Student: The site I am looking at has a loop glutamate near a strand bearing a tryptophan. The target is a CENP-V/GFA domain-containing protein from Caulobacterales: MSQPAEPFSATGRCLCGQVSWGVTGRLPPVGFCHCSQCRRVSGTGSNAVLSVKADRLVWLSGETALKAYALPSGWSTTFCETCGCPTPHLGPHGRWFVPAGSLDDQPDLAIAGHIFVADKPGWAVIGDEAPRFPAWPPKA

The starting nanobody, numbered sequentially, is: DVQLQASGGGSVQAGGSLRLSCVASQNIPYIELGGWYRQVPGSQRERVALIIEDVLQFAGSVEGRFTISRDNAKNSIYLQMNNLKPEDSAVYYCRAQSGLIYWGQGTQVTVSS

This is the structural model for those sequences.
Amino acid sequence: MSQPAEPFSATGRCLCGQVSWGVTGRLPPVGFCHCSQCRRVSGTGSNAVLSVKADRLVWLSGETALKAYALPSGWSTTFCETCGCPTPHLGPHGRWFVPAGSLDDQPDLAIAGHIFVADKPGWAVIGDEAPRFPAWPPKA
Amino acid sequence: DVQLQASGGGSVQAGGSLRLSCVASQNIPYIELGGWYRQVPGSQRERVALIIEDVLQFAGSVEGRFTISRDNAKNSIYLQMNNLKPEDSAVYYCRAQSGLIYWGQGTQVTVSS
């Protein structure tokens, strides 16, 4: 049975526009990861993502242009083959990790916090008061 | 080196059924996402069905007529297509994601009225 189309709470795209997506439902707060893998993937001091349930992400175009990179650990990321921009990628427990910076209309999102701050480069400044964790946060 | 082998296409009369199969050429650890896409000449490849964990998504034009499943023990993804219509005619491509993204070669489905 088809799911009726919900209005998108946000849409996003890669730089060239070939890959695009929509997110339905309440937007989660942005999480920042400062670990070295996330810094390399984002090209900046951290990676800022929204963790979205599998059924809340709808691809609008360009799924055939997705490429992935994976480590033996099982960690992976996806990007547009044409322009190289990071795209939503699968994380654990059926969740999409959506790059916050690629959203079309930049909504005023809350910040969930910062993880792996122990790996943050000295030139990167955290300008908010959200919780900071040296590595993974303690289990809630 | 890992290739997806898509099969099961063919010619069928409208109202008929076909079952497409997509099998990895080598064992892959776990298919996190399975999908089927289709393409008509001159158009972009479009999503037909996805399975992510236990969440299923279908294009509106095929909902209720198609079902998708995966069998991780057999490194396989399946598309059952029932009540086929001429507008379902296309080359069908499978996709699997297990960290990396894998695409199969196409299998032609032709539905005559």

What holds them together?

Tutor: The structures and binding effects are all model predictions, so experiments might disagree. That glutamate, target Glu63, forms salt bridges with binder Arg47 and Arg95 and a hydrogen bond with binder Tyr37. The binder's CDR1 and CDR2 lie against target Ala54, Leu90 and Trp96, while CDR3 covers much of the stretch from target Leu66 to Ala70.

Student: Taking this as the parent, what do Q57Y in CDR2 and G99A and L100F in CDR3 do?

Tutor: They are predicted to impair binding severely. The parent's Leu100 rests on target Ala68, Tyr69 and Ala70, while its Gln57 and Gly99 only graze the surface. Added bulk may crowd the interface, but the mutant has no reliable pose to show it.

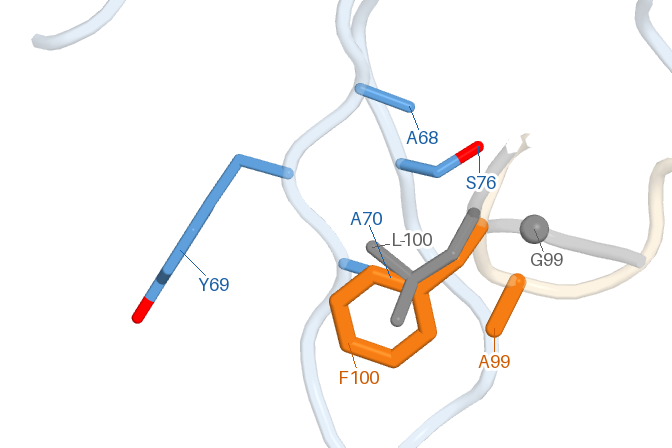
L100F and G99A near target Ala68, Tyr69, Ala70 and Ser76, with old side chains gray, new ones orange and target residues blue. Each close-up shows one of several predicted models, with close polar atoms joined by dashes; a bond that most other predictions lack is treated as absent in the text.

Student: What about I31F, I52V, L100T and I101L?

Tutor: This mutant underperforms badly in silico. In the parent, Ile52 meets target Ala54 and Trp96, and Ile101 meets target Leu66 and Ala68. Both stay hydrophobic, but the new placement is uncertain, and no single mutation can be blamed.

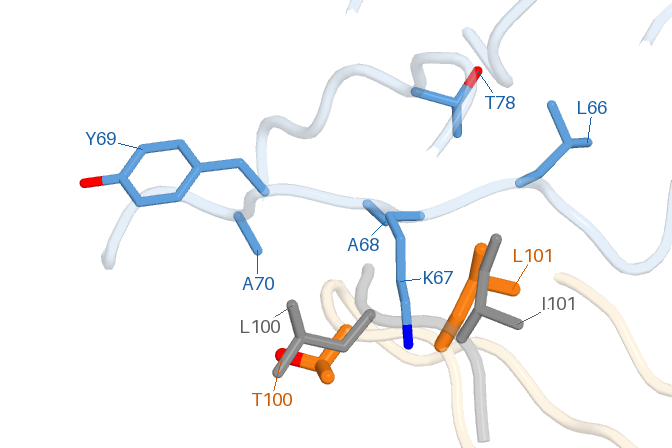
I101L and L100T beside target Leu66 to Ala70 and Thr78.

Student: And L33V, Q57E and I101F?

Tutor: Predicted binding falls sharply, with no dependable pose. Binder Leu33, in CDR1, sits against target Leu90 and Trp96, which valine may be too short to reach. Glutamate would also bring negative charge near target Asp55.

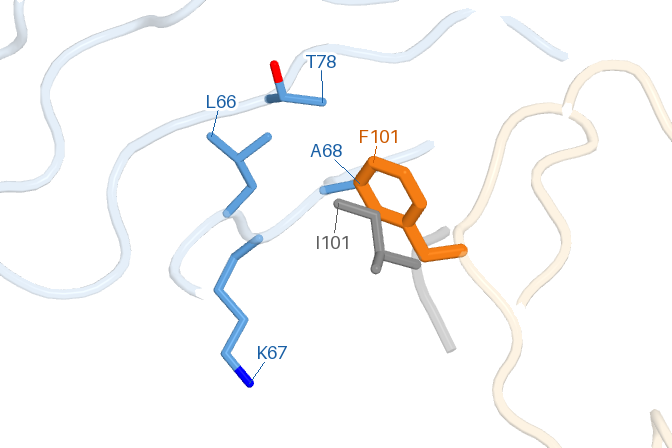
I101F beside target Leu66, Lys67, Ala68 and Thr78.

Student: Suppose we combine L33T, G99P and I101Y.

Tutor: That is predicted to impair binding greatly, and the new contacts are unclear. Threonine puts a hydroxyl into a greasy contact, proline restricts the CDR3 backbone, and tyrosine outsizes isoleucine. Any could contribute.

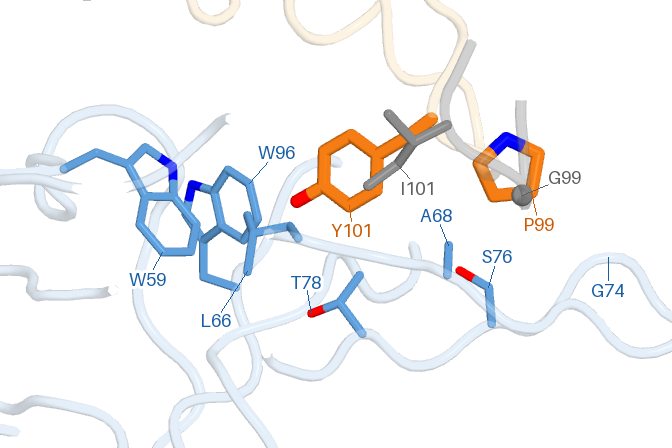
I101Y and G99P near target Leu66, Ala68, Ser76 and Thr78.

Student: How do L50M, L100Y and I101V fare?

Tutor: They underperform by a wide margin in silico. Binder Leu50, in CDR2, only brushes target Glu63, so I suspect the reshaped CDR3 contact around target Ala68. Without a trustworthy pose, that remains a guess.

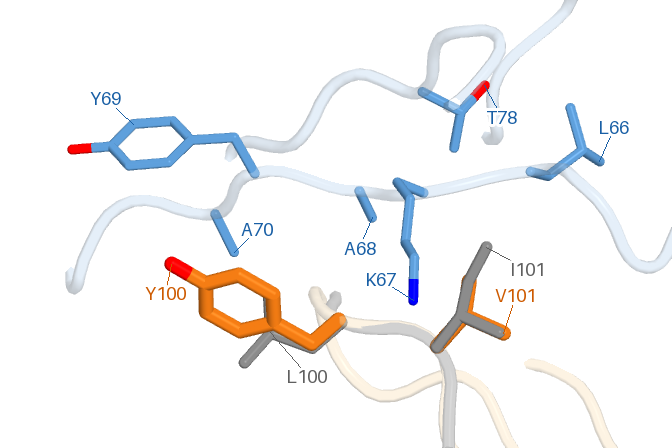
L100Y and I101V along target Leu66 to Ala70.

Student: What if we leave CDR3 alone and make L33V, L50T and E53P?

Tutor: Again, a large predicted loss of binding and no settled pose. The side chain facing target Leu90 and Trp96 shrinks, and proline may distort CDR2 where binder Glu53 skims target Gly94.

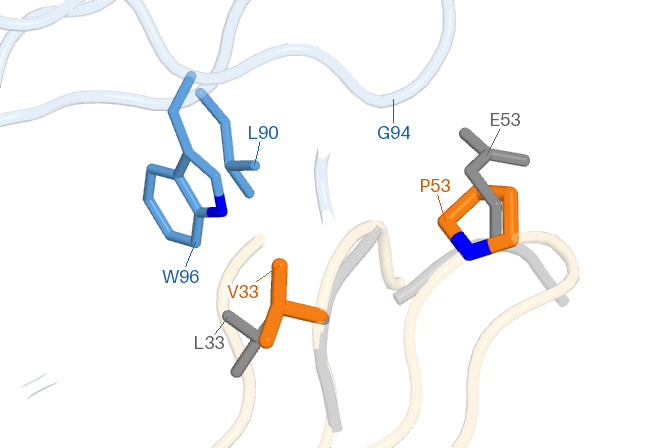
L33V and E53P, laid onto the parent's pose, near target Leu90, Gly94 and Trp96.

Student: What do Q57R, F58Y and L100G give?

Tutor: They are predicted to improve binding, so this mutant becomes the parent. Where glutamine made only glancing contact, binder Arg57 lies against target Met1 and Asp55 and hydrogen-bonds to the backbone of target Asp55 and Leu57. Its long side chain, rich in hydrogen-bond donors, plausibly suits those carbonyls, though its effect is not isolated. Binder Tyr58 just reaches the target's N-terminus, and Gly100 gives up the leucine's packing. Binder Arg95 trades its salt bridge with target Glu63 for a backbone hydrogen bond.

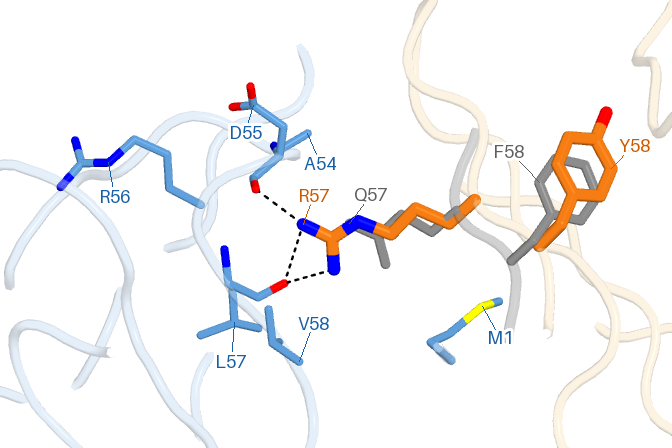
Q57R and F58Y beside target Met1 and Ala54 to Val58.

Student: On that parent, what about E32S, L33E, R95K and G99S?

Tutor: The mutant heavily underperforms in silico and cannot be placed reliably. Glutamate sets a charge against hydrophobic target Leu90 and Trp96, which is probably costly. Lysine may also fail to reproduce binder Arg95's bond to the target Glu63 backbone.

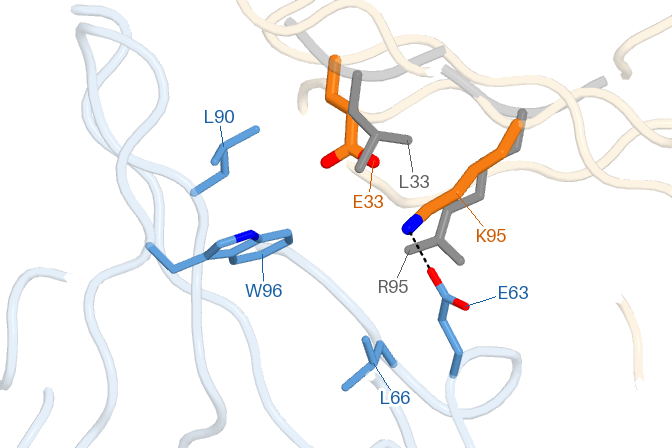
L33E and R95K near target Glu63, Leu66, Leu90 and Trp96.

Student: And L33M, I52V, E53F and I101L?

Tutor: These outperform the parent in silico, and all are carried forward. Binder Glu53 lay against target His93 and Gly94, whereas Phe53 covers target Leu90 and Gly94. A nonpolar ring there may compensate for binder Met33, which only grazes Leu90, and Val52, which retains just target Trp96. Binder Leu101 keeps target Leu66 and exchanges Ala68 for Lys67, while binder Arg95 gains a bond to the Leu66 backbone. I52V and I101L also appeared in an earlier losing mutant, so their companions evidently matter.

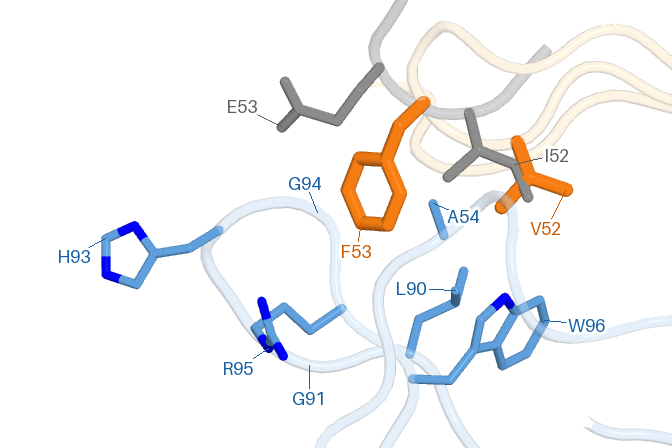
E53F and I52V near target Ala54, Leu90, His93, Gly94 and Trp96.

Student: From there, what happens with L50I, A59E and G99T?

Tutor: They are predicted to impair binding substantially. Binder Ile50 now rests on target Met1, which Glu59 also brushes. Binder Thr99 touches the surface near target Ala70 and Ser76 as lightly as glycine did. CDR3 may need glycine's flexibility, but these contacts do not explain the drop.

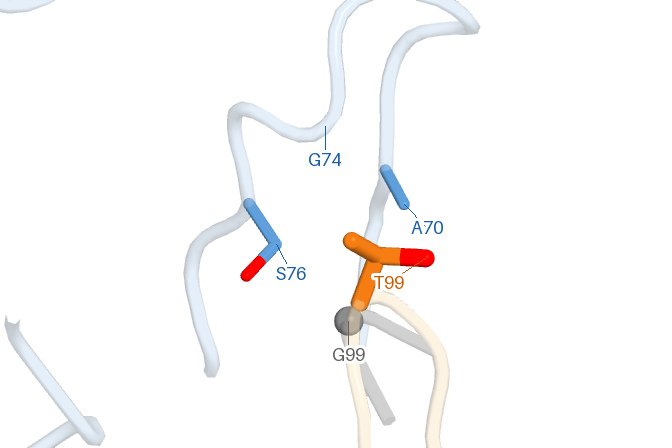
G99T beside target Ala70, Gly74 and Ser76.

Student: What about I31F and E32D in CDR1, with D54S in CDR2?

Tutor: Predicted binding is essentially unchanged, and the parent stays. Binder positions 31 and 54 make no lasting target contact before or after, and Asp32 skims target Leu90 as glutamate did. Binder Phe53 picks up target Ala54 without evident benefit.

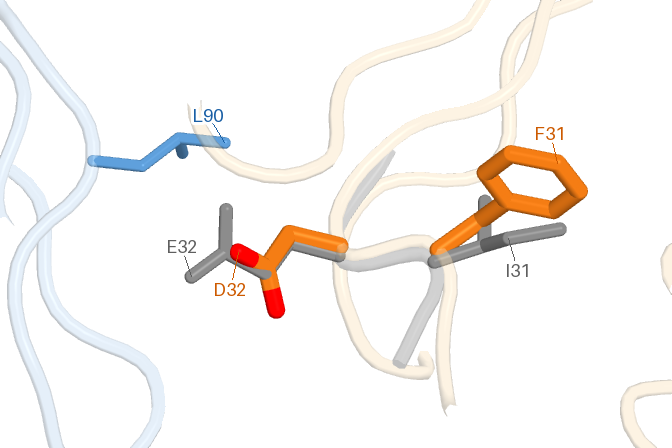
E32D and I31F near target Leu90.

Student: Suppose we make F53E, R57Q, Q97F and L101I.

Tutor: That underperforms markedly in silico. In CDR3, Phe97 keeps the glutamine's contact with target Leu90 and adds Leu66 and Trp96, while Ile101 adds target Ala68. But binder Glu53 leaves Leu90 for target His93, Gln57 loses the bond to target Asp55's backbone, and Arg95 loses its bond to Leu66. The extra packing apparently cannot offset those losses.

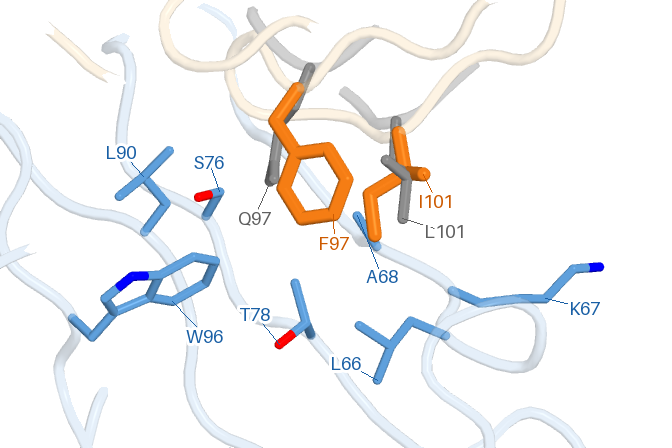
L101I and Q97F near target Leu66, Ala68, Leu90 and Trp96.

Student: How about F53G, V55P and R95Y?

Tutor: A steep decline in binding is predicted, with no credible pose. Glycine removes the ring from target Leu90, and proline replaces the CDR2 valine touching target Ala54 and Asp55. Tyrosine is unlikely to match binder Arg95's bonds to the backbone of target Glu63 and Leu66.

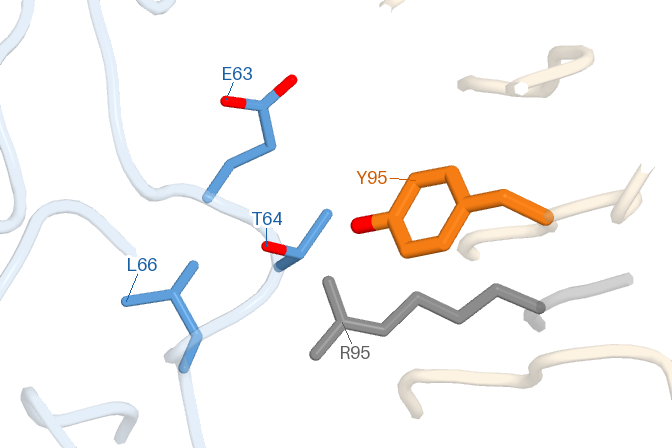
R95Y beside target Glu63, Thr64 and Leu66.

Student: And F53N, V55P, R95K and L101F?

Tutor: These also underperform severely in silico, leaving the contacts uncertain. Asparagine offers target Leu90 little nonpolar surface. Lysine keeps the charge of binder Arg95 but lacks its broad guanidinium group, so geometry may matter there, although the other mutations cloud that reading.

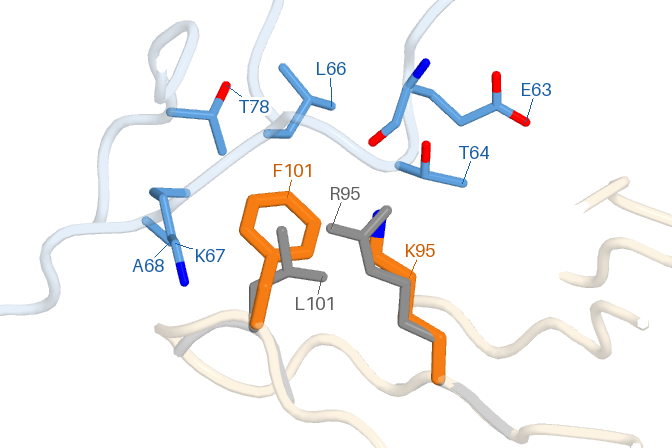
L101F and R95K, laid onto the parent's pose, near target Glu63, Thr64, Leu66 and Lys67.

Student: What do F53L, R95V, G100D and L101I do?

Tutor: They are predicted to impair binding drastically, and no convincing pose emerges. Leucine keeps binder position 53 hydrophobic, but valine cannot replace the arginine's side-chain hydrogen bonds. Aspartate also adds charge near target Ala68 and Ala70.

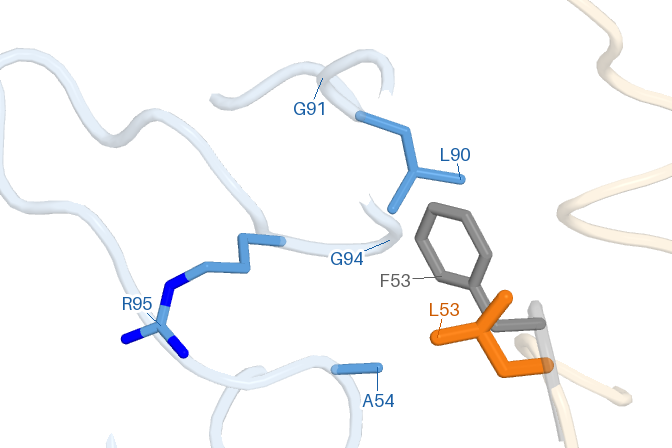
F53L near target Ala54, Leu90 and Gly94.

Student: Which design comes out best?

Tutor: The parent carrying L33M, I52V, E53F, Q57R, F58Y, L100G and I101L. It far outperforms the start in silico, with a confidently modelled interface: DVQLQASGGGSVQAGGSLRLSCVASQNIPYIEMGGWYRQVPGSQRERVALIVFDVLRYAGSVEGRFTISRDNAKNSIYLQMNNLKPEDSAVYYCRAQSGGLYWGQGTQVTVSS

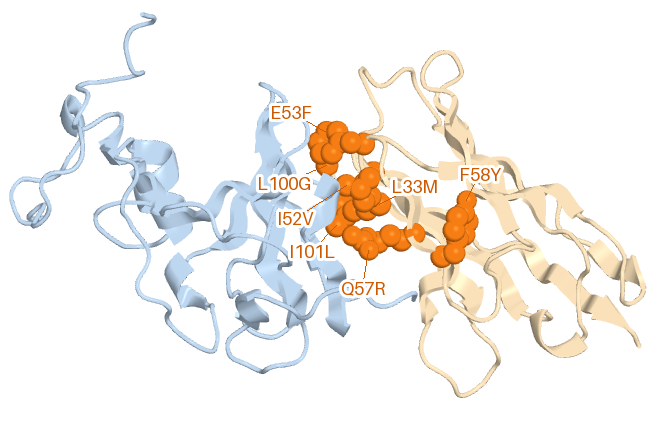
The final complex, with the target pale blue, the binder pale orange and side chains that differ from the start as orange spheres.

Student: So what does this target want from a binder?

Tutor: The predictions favor hydrogen-bond donors around a hydrophobic patch. Binder Arg47 pairs with target Glu63 and bonds to target Trp59's backbone. Binder Arg95 reaches the backbone of target Glu63 and Leu66, and binder Arg57 that of target Asp55. Binder Tyr37 and Trp103 supply aromatic packing at target Thr64.

The patch suits nonpolar side chains, with binder Phe53 on target Leu90 and Val52 on target Trp96, joined by binder Gln97 against Leu90. On either side, binder Val55 meets target Ala54 and Leu101 meets target Leu66.

Mutations came in groups, so the warnings are tentative. The predictions favor keeping Arg95 and glycine at binder positions 99 and 100, while avoiding polar residues at 33, aromatic rings at 101 and proline in CDR2.